Scientist: Which surface of the target does this nanobody cover? The target is a DUF2849 domain-containing protein from Rhodospirillales.

Target: MKPQILTANRLRDGIVVFFTRDGGWSERIDDSWVSDDEASRAELVAAGERAVAAGTVVGPYLIDAAVSGGHIRADRLRERIRAAGPTAGSEQTLKYV

Starting nanobody: EVQLVESGGGLVQPGGSLTLSCAASGFTGSIWMSAWYRQAPGKKRELVAYIKDDGSTKYMDSVKGRFTISRDNAKNSVYLQMNSLRAEDTAVYYCAKIVRVWDGGTPYEDMYWGQGTLVTVSS

Here is the predicted structure of the unmutated complex.
């Protein structure tokens, strides 16, 4: 089963965040709760819905990821770029090779 | 190539009014939330107001009763009417939109940002 993690934008400042096992949200992708079974995937989906209802985040969705050497890497390039950006709305990282 | 373009910023005296506008283009999908954020010098960016596709809105406490967010879905535009402006409203104002995007792979949702428009409230 392919590993997945939950990402969203934090409502108060628009920053890219990742859901952690302790029930919080981190700006660091490496802090993500990695789901590799259906039960934990359902828990991630429910956590996103609760965070939207609480006004904590907007637009939660699951992305495919791989874990290697204590690091988490999103499978799609767009998600890796999104995770590595300093902030949403910054021009420094959106325009470069 | 989603592009958001803000306009309407400028210099205004305390007690004055401004209307900010934000037009979106270049997307294949739907905008289900539009928002204004602001960042004052030396401060973190903060949410000012949003409007969802169902018409529901939210405002930060310091702007309630003074600011009104609205939209024109035919133009993919969102507006911020700012009345009774105060010096503490001085900031760069950013438009943001949550767009569901399909680029040939799995659909995703992300927040897209404009370049910002400066509002200066000074006597």

Colleague: It covers the target's strands and loops around Asn9 to Gly14 and Val58 to Tyr61, plus a basic patch of Arg76, Arg78 and Arg82. Numbering is sequential along each chain, with no antibody scheme. None of these binders has been made or assayed; structures and binding effects alike are predictions. Each round edits the template, meaning the best nanobody so far.

Scientist: We begin with serine in place of Met111, a CDR3 residue resting against the target's Asn9. Is predicted binding up, down or flat?

Colleague: Down, sharply, so methionine stays. No reliable bound arrangement emerges. Serine is probably too small to fill methionine's space.

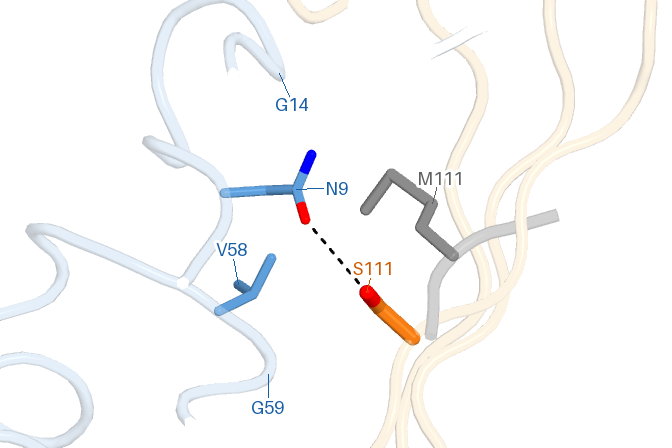
Serine (orange) in place of Met111 (gray), with target Asn9, Gly14, Val58 and Gly59 in blue. In every panel, a dashed line is a polar contact in that particular model; a bond that most other predictions lack is treated as absent in the text.

Scientist: Take glutamine in place of Tyr108, which in CDR3 touches target Tyr61 and Arg78 and hydrogen-bonds to the latter. Which is predicted to bind more strongly, variant or template?

Colleague: Neither; they look equivalent, and the template stands. Glutamine keeps only the Tyr61 contact, suggesting that the bond to Arg78 is dispensable.

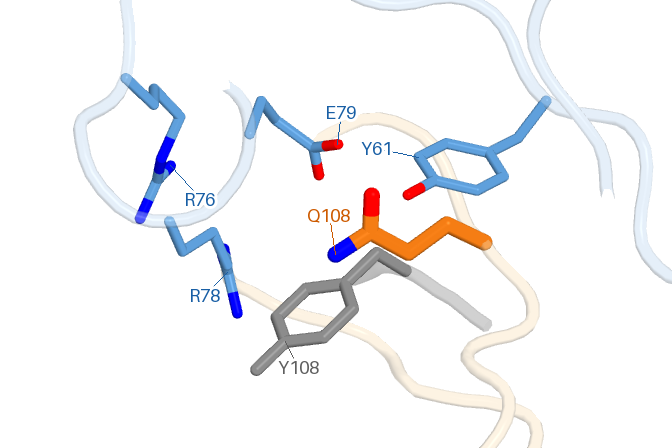
Glutamine in place of Tyr108, with target Tyr61, Arg76, Arg78 and Glu79.

Scientist: Now pair glutamate in place of Tyr108 with isoleucine in place of Met111, changing the partners of target Tyr61, Arg78 and Asn9. Is the prediction stronger, weaker or unchanged?

Colleague: Much weaker, and both are dropped. There is no dependable complex to inspect, so I can't assign the loss to either edit.

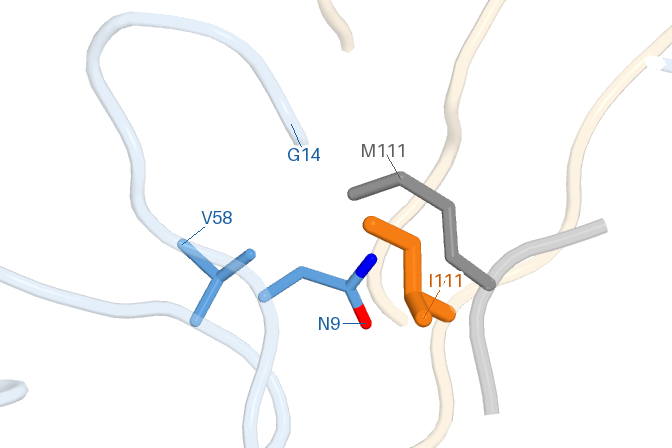
Isoleucine in place of Met111, with target Asn9, Gly14 and Val58.

Scientist: In CDR1, consider methionine in place of Trp32, which lies against target Gly59. Does modelled binding rise, fall or hold?

Colleague: It holds, and the template is retained. Methionine makes no lasting contact and the binder shifts, so the tryptophan contact appears to contribute little.

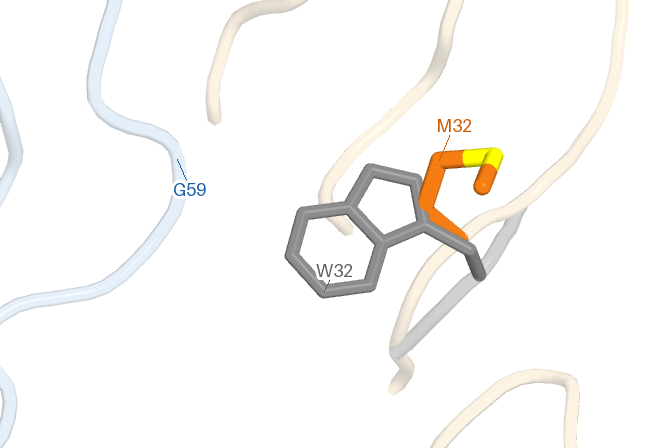
Methionine in place of Trp32, with target Gly59.

Scientist: This round has isoleucine in place of Val101 and aspartate in place of Trp102, CDR3 residues without steady target contacts. How does it rank against the template?

Colleague: About level in predicted binding, so neither is kept. The new residues don't engage the target either. Elsewhere, binder Glu109 gains a backbone hydrogen bond to target Tyr61, while binder Tyr108 loses its bond to target Arg78.

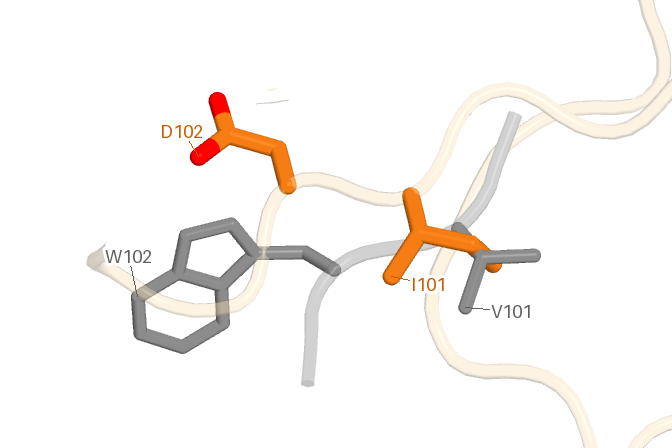
Isoleucine in place of Val101 and aspartate in place of Trp102, with no target residue near enough to draw.

Scientist: What about serine in place of Asp110, which forms salt bridges from CDR3 to target Arg78 and Arg82? Stronger binder, weaker binder or no change?

Colleague: No change is predicted, and aspartate stays. Serine only grazes Arg78, and binder Tyr108 loses its hydrogen bond there. The bridges may earn little more than it costs to strip water from their charges.

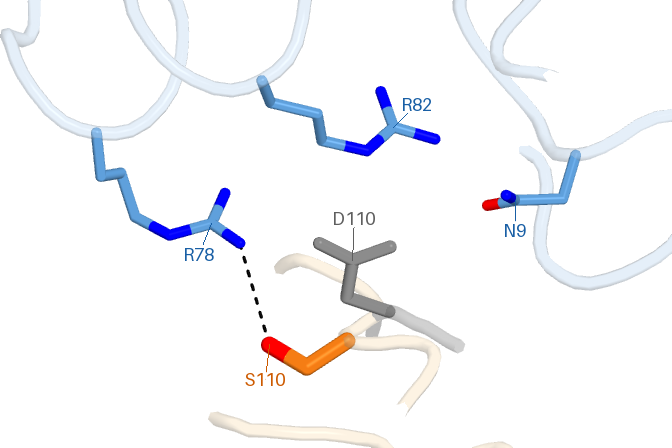
Serine in place of Asp110, with target Asn9, Arg78 and Arg82.

Scientist: Next come tyrosine in place of Gly105, which brushes target Arg76, and isoleucine in place of Met111, against target Asn9. Up, down or flat?

Colleague: Flat in the prediction, so neither carries forward. Tyrosine leans on Arg76 and isoleucine keeps the Asn9 contact, but binder Ile98 leaves target Val58. Another sizeable hydrophobic residue seems tolerable at 111, at least in this pairing.

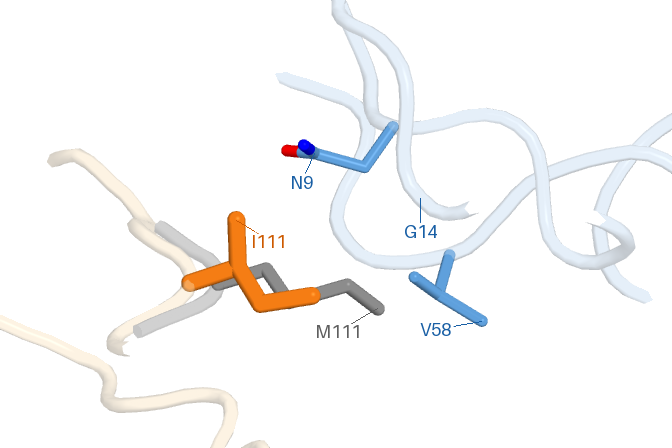
Isoleucine in place of Met111, with target Asn9, Gly14 and Val58.

Scientist: Combine aspartate in place of Gly29, a CDR1 residue with no steady contact, and phenylalanine in place of Tyr108, against target Tyr61 and Arg78. Which design is expected to bind better?

Colleague: The template, so it stays. Aspartate finds no partner, phenylalanine touches both residues without the hydrogen bond, and binder Glu109 gains a backbone bond to target Tyr61. Losing a polar group at 108 might matter, but the edits aren't separated, and glutamine loses that same bond harmlessly.

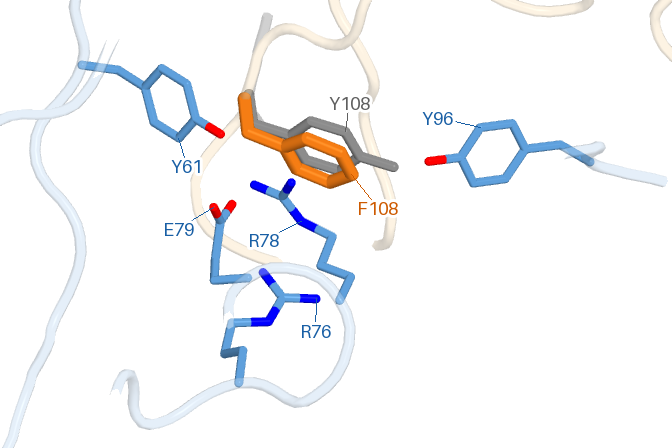
Phenylalanine in place of Tyr108, with target Tyr61, Arg76, Arg78 and Glu79.

Scientist: How would you class glutamine in place of Met111 with glutamate in place of Tyr112? The methionine meets target Asn9, and the tyrosine skims target Arg78.

Colleague: As a weaker binder by prediction, and it is set aside. Glutamine touches Asn9 and hydrogen-bonds to it, while glutamate has no stable contact. The bond may not repay the lost hydrophobic character, though either edit could be responsible.

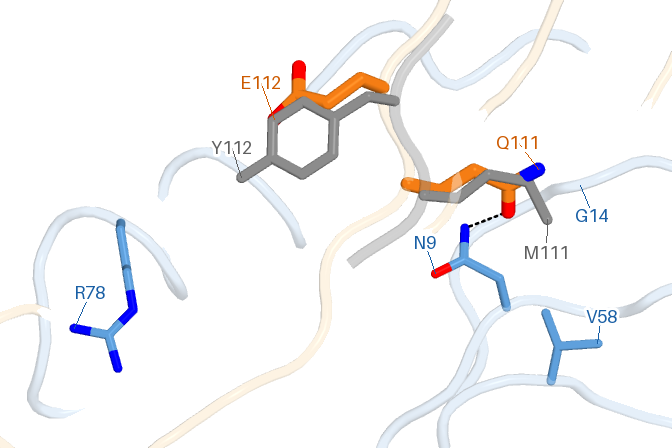
Glutamine in place of Met111 and glutamate in place of Tyr112, with target Asn9, Gly14, Val58 and Arg78.

Scientist: Take tyrosine in place of Thr106, a CDR3 residue that just reaches target Arg76. Is predicted binding up, down or flat?

Colleague: Up, and this becomes the template. Tyrosine lies against Arg76 and hydrogen-bonds to Glu79, on a target helix. It probably suits both neighbors, offering a flat ring to the arginine and a hydroxyl to the carboxylate.

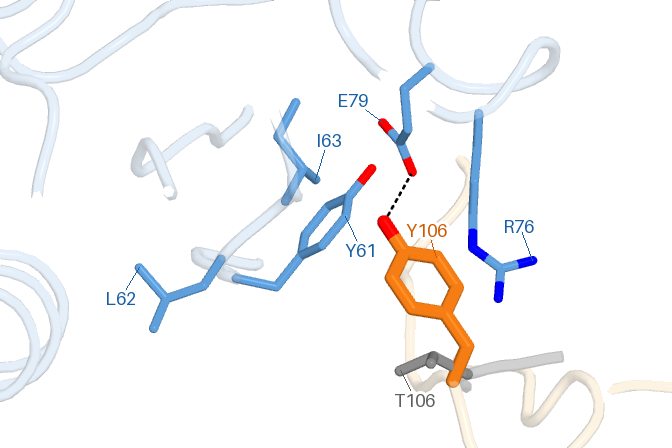
Tyrosine in place of Thr106, with target Tyr61, Ile63, Arg76 and Glu79.

Scientist: Now aspartate in place of Tyr108, which still sits against target Tyr61 and Arg78. Which is modelled as stronger, variant or template?

Colleague: The template, by far, and it stands. Aspartate forms a salt bridge with Arg78 but gives up Tyr61. The binder shifts, its Tyr106 loses target Arg76 and Glu79, and its Asp110 loses the Arg78 bridge. Aspartate may be too short to preserve the packing that positions this loop.

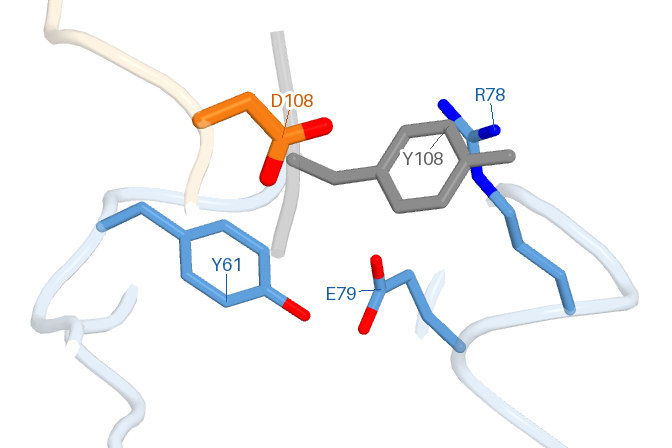
Aspartate in place of Tyr108, with target Tyr61, Arg78 and Glu79.

Scientist: Consider tryptophan in place of Tyr106, the partner of target Arg76 and Glu79. Stronger, weaker or unchanged?

Colleague: Weaker, as computed, so tyrosine remains. Tryptophan keeps the Arg76 contact without bonding to Glu79, which suggests that the hydroxyl matters as well as the ring.

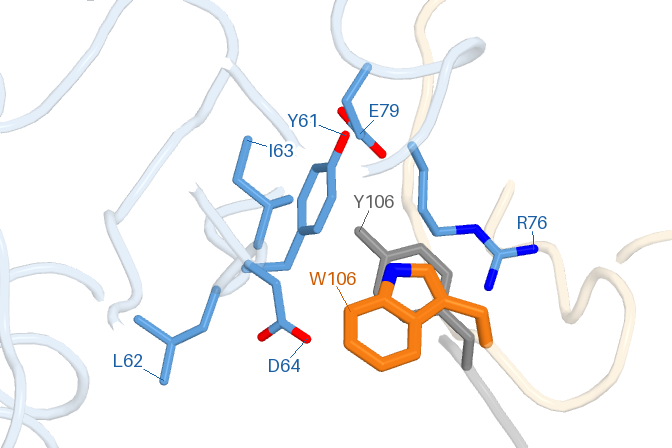
Tryptophan in place of Tyr106, with target Tyr61, Ile63, Arg76 and Glu79.

Scientist: This round puts tyrosine in place of Trp32, now touching target Val58 and Gly59, and threonine in place of Glu109. That CDR3 glutamate touches target Gly59 and Tyr61, with a backbone hydrogen bond to Tyr61. Does expected binding rise, fall or hold?

Colleague: It rises, and both edits join the template. Tyrosine keeps only Val58. Threonine touches Gly59 and Tyr61 and hydrogen-bonds to the Gly59 backbone, while binder Met33 gains target Leu11. A short polar residue plausibly suits the accessible backbone at a glycine, but the credit belongs to the pair.

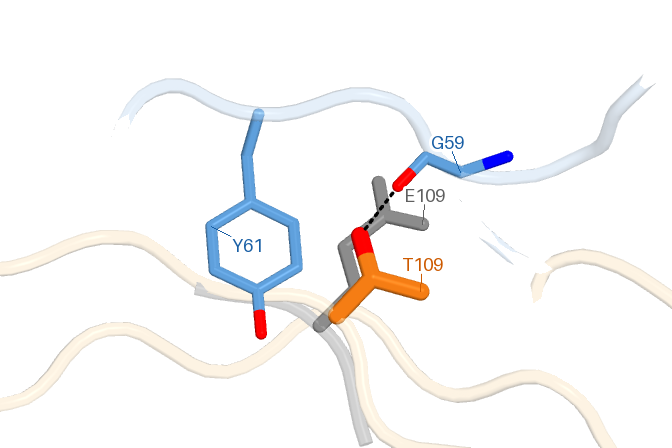
Threonine in place of Glu109, with target Gly59 and Tyr61.

Scientist: Then come aspartate in place of Gly29 and asparagine in place of Tyr112. Neither old residue steadily touches the target in this template. Which design ranks higher?

Colleague: The variant is predicted to bind more strongly and becomes the template. Neither new residue makes a steady contact, and binder Met33 loses target Leu11, so the contacts don't explain the gain.

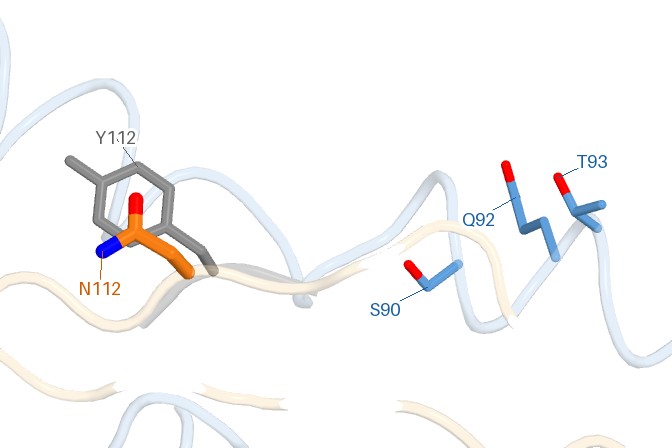
Asparagine in place of Tyr112, with target Ser90, Gln92 and Thr93.

Scientist: Pair arginine in place of Thr109, which engages target Gly59 and Tyr61, with histidine in place of Met111, now against target Asn9 and Gly14. Stronger binder, weaker binder or no change?

Colleague: A far weaker binder is predicted, and both are discarded. Arginine keeps only Tyr61, and histidine only Gly14. The binder moves, its Tyr106 loses target Glu79, and its Asp103 takes over from its Asp110 in bridging to target Arg78. Either edit, or both, may disturb a close fit.

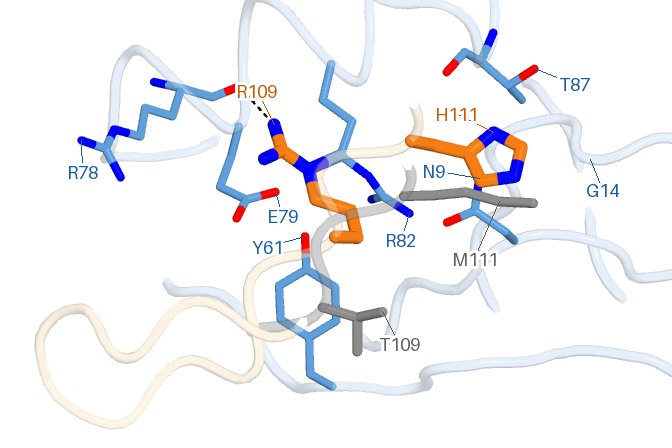
Arginine in place of Thr109 and histidine in place of Met111, with target Asn9, Gly14, Tyr61 and Arg78.

Scientist: What about leucine in place of Thr109, the residue that touches target Tyr61 and bonds to the backbone of target Gly59? Up, down or flat?

Colleague: Steeply down in the prediction, so threonine stays. Leucine touches Gly59 but loses the bond and Tyr61. Binder Tyr37 gains contact with target Arg12, and binder Tyr108 a hydrogen bond to target Arg78, without making up the loss. Threonine's compact shape and hydroxyl probably both count.

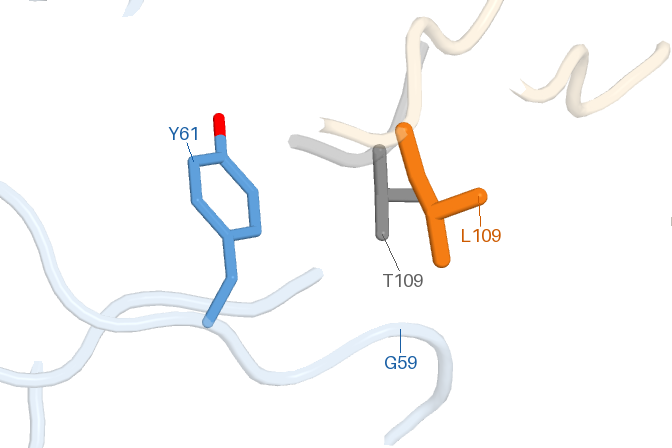
Leucine in place of Thr109, with target Gly59 and Tyr61.

Scientist: Serine in place of Met111 comes up on this template too, where methionine meets target Asn9 and Gly14. Which is expected to bind more strongly?

Colleague: The template, by a wide margin, and it is kept. Serine makes only glancing contact with target Asn9 and Arg82, and the binder shifts. Again, the position seems to need bulk.

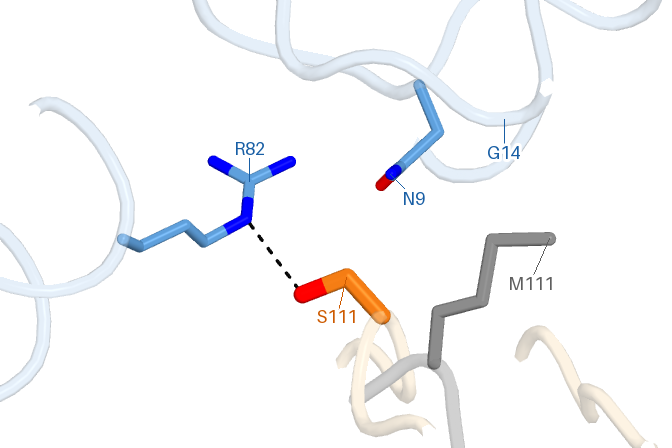
Serine in place of Met111, with target Asn9, Gly14 and Arg82.

Scientist: Take tryptophan in place of Tyr108, against target Tyr61 and Arg78. Is the prediction stronger, weaker or unchanged?

Colleague: Weaker, so tyrosine stays. Tryptophan keeps both contacts, but binder Tyr106 no longer nestles against target Glu79. The larger ring may nudge that neighbor out of position.

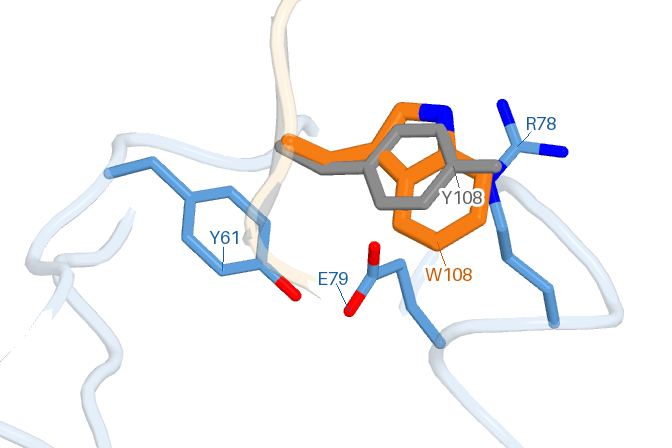
Tryptophan in place of Tyr108, with target Tyr61, Arg78 and Glu79.

Scientist: Which design comes out best overall?

Colleague: The one with aspartate in place of Gly29, tyrosine in place of Trp32, tyrosine in place of Thr106, threonine in place of Glu109 and asparagine in place of Tyr112. It is predicted to bind far better than the start, with a confidently modelled interface.

Final nanobody: EVQLVESGGGLVQPGGSLTLSCAASGFTDSIYMSAWYRQAPGKKRELVAYIKDDGSTKYMDSVKGRFTISRDNAKNSVYLQMNSLRAEDTAVYYCAKIVRVWDGGYPYTDMNWGQGTLVTVSS

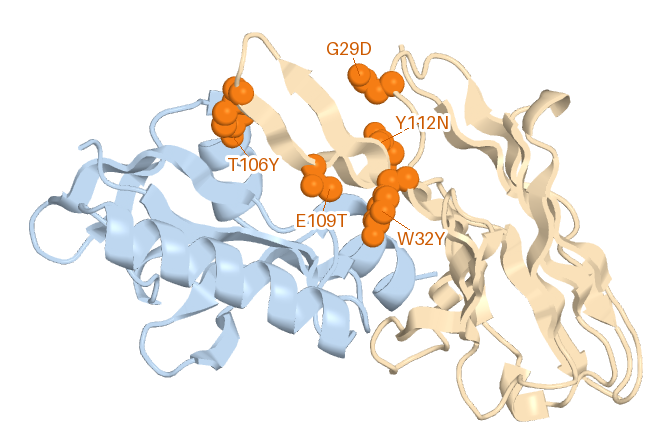
The final complex, with the target pale blue, the binder pale orange and side chains that differ from the start as orange spheres.

Scientist: So what does this target want from a binder?

Colleague: In the predictions, the binder's framework residues Tyr37, Arg45, Leu47 and Trp113, with Tyr50 of CDR2, hold the target loop from Leu11 to Gly14, partly through hydrogen bonds to its backbone. No edit probes those positions. Binder Tyr32 and Met33 cover target Val58.

In CDR3, the predictions favor tyrosine at 106 to span target Arg76 and Glu79, and threonine at 109 to bond to the backbone of target Gly59. They favor a sizeable hydrophobic residue such as methionine at 111, over target Asn9 and Gly14. At 108, tyrosine suits target Tyr61 and Arg78, although glutamine is tolerated, and the salt bridge from binder Asp110 looks optional in the starting design.

They disfavor serine at 111, leucine at 109, aspartate at 108 and tryptophan at 106 or 108. Despite the target's arginines, they reward close fit and well-placed hydroxyls more than extra salt bridges.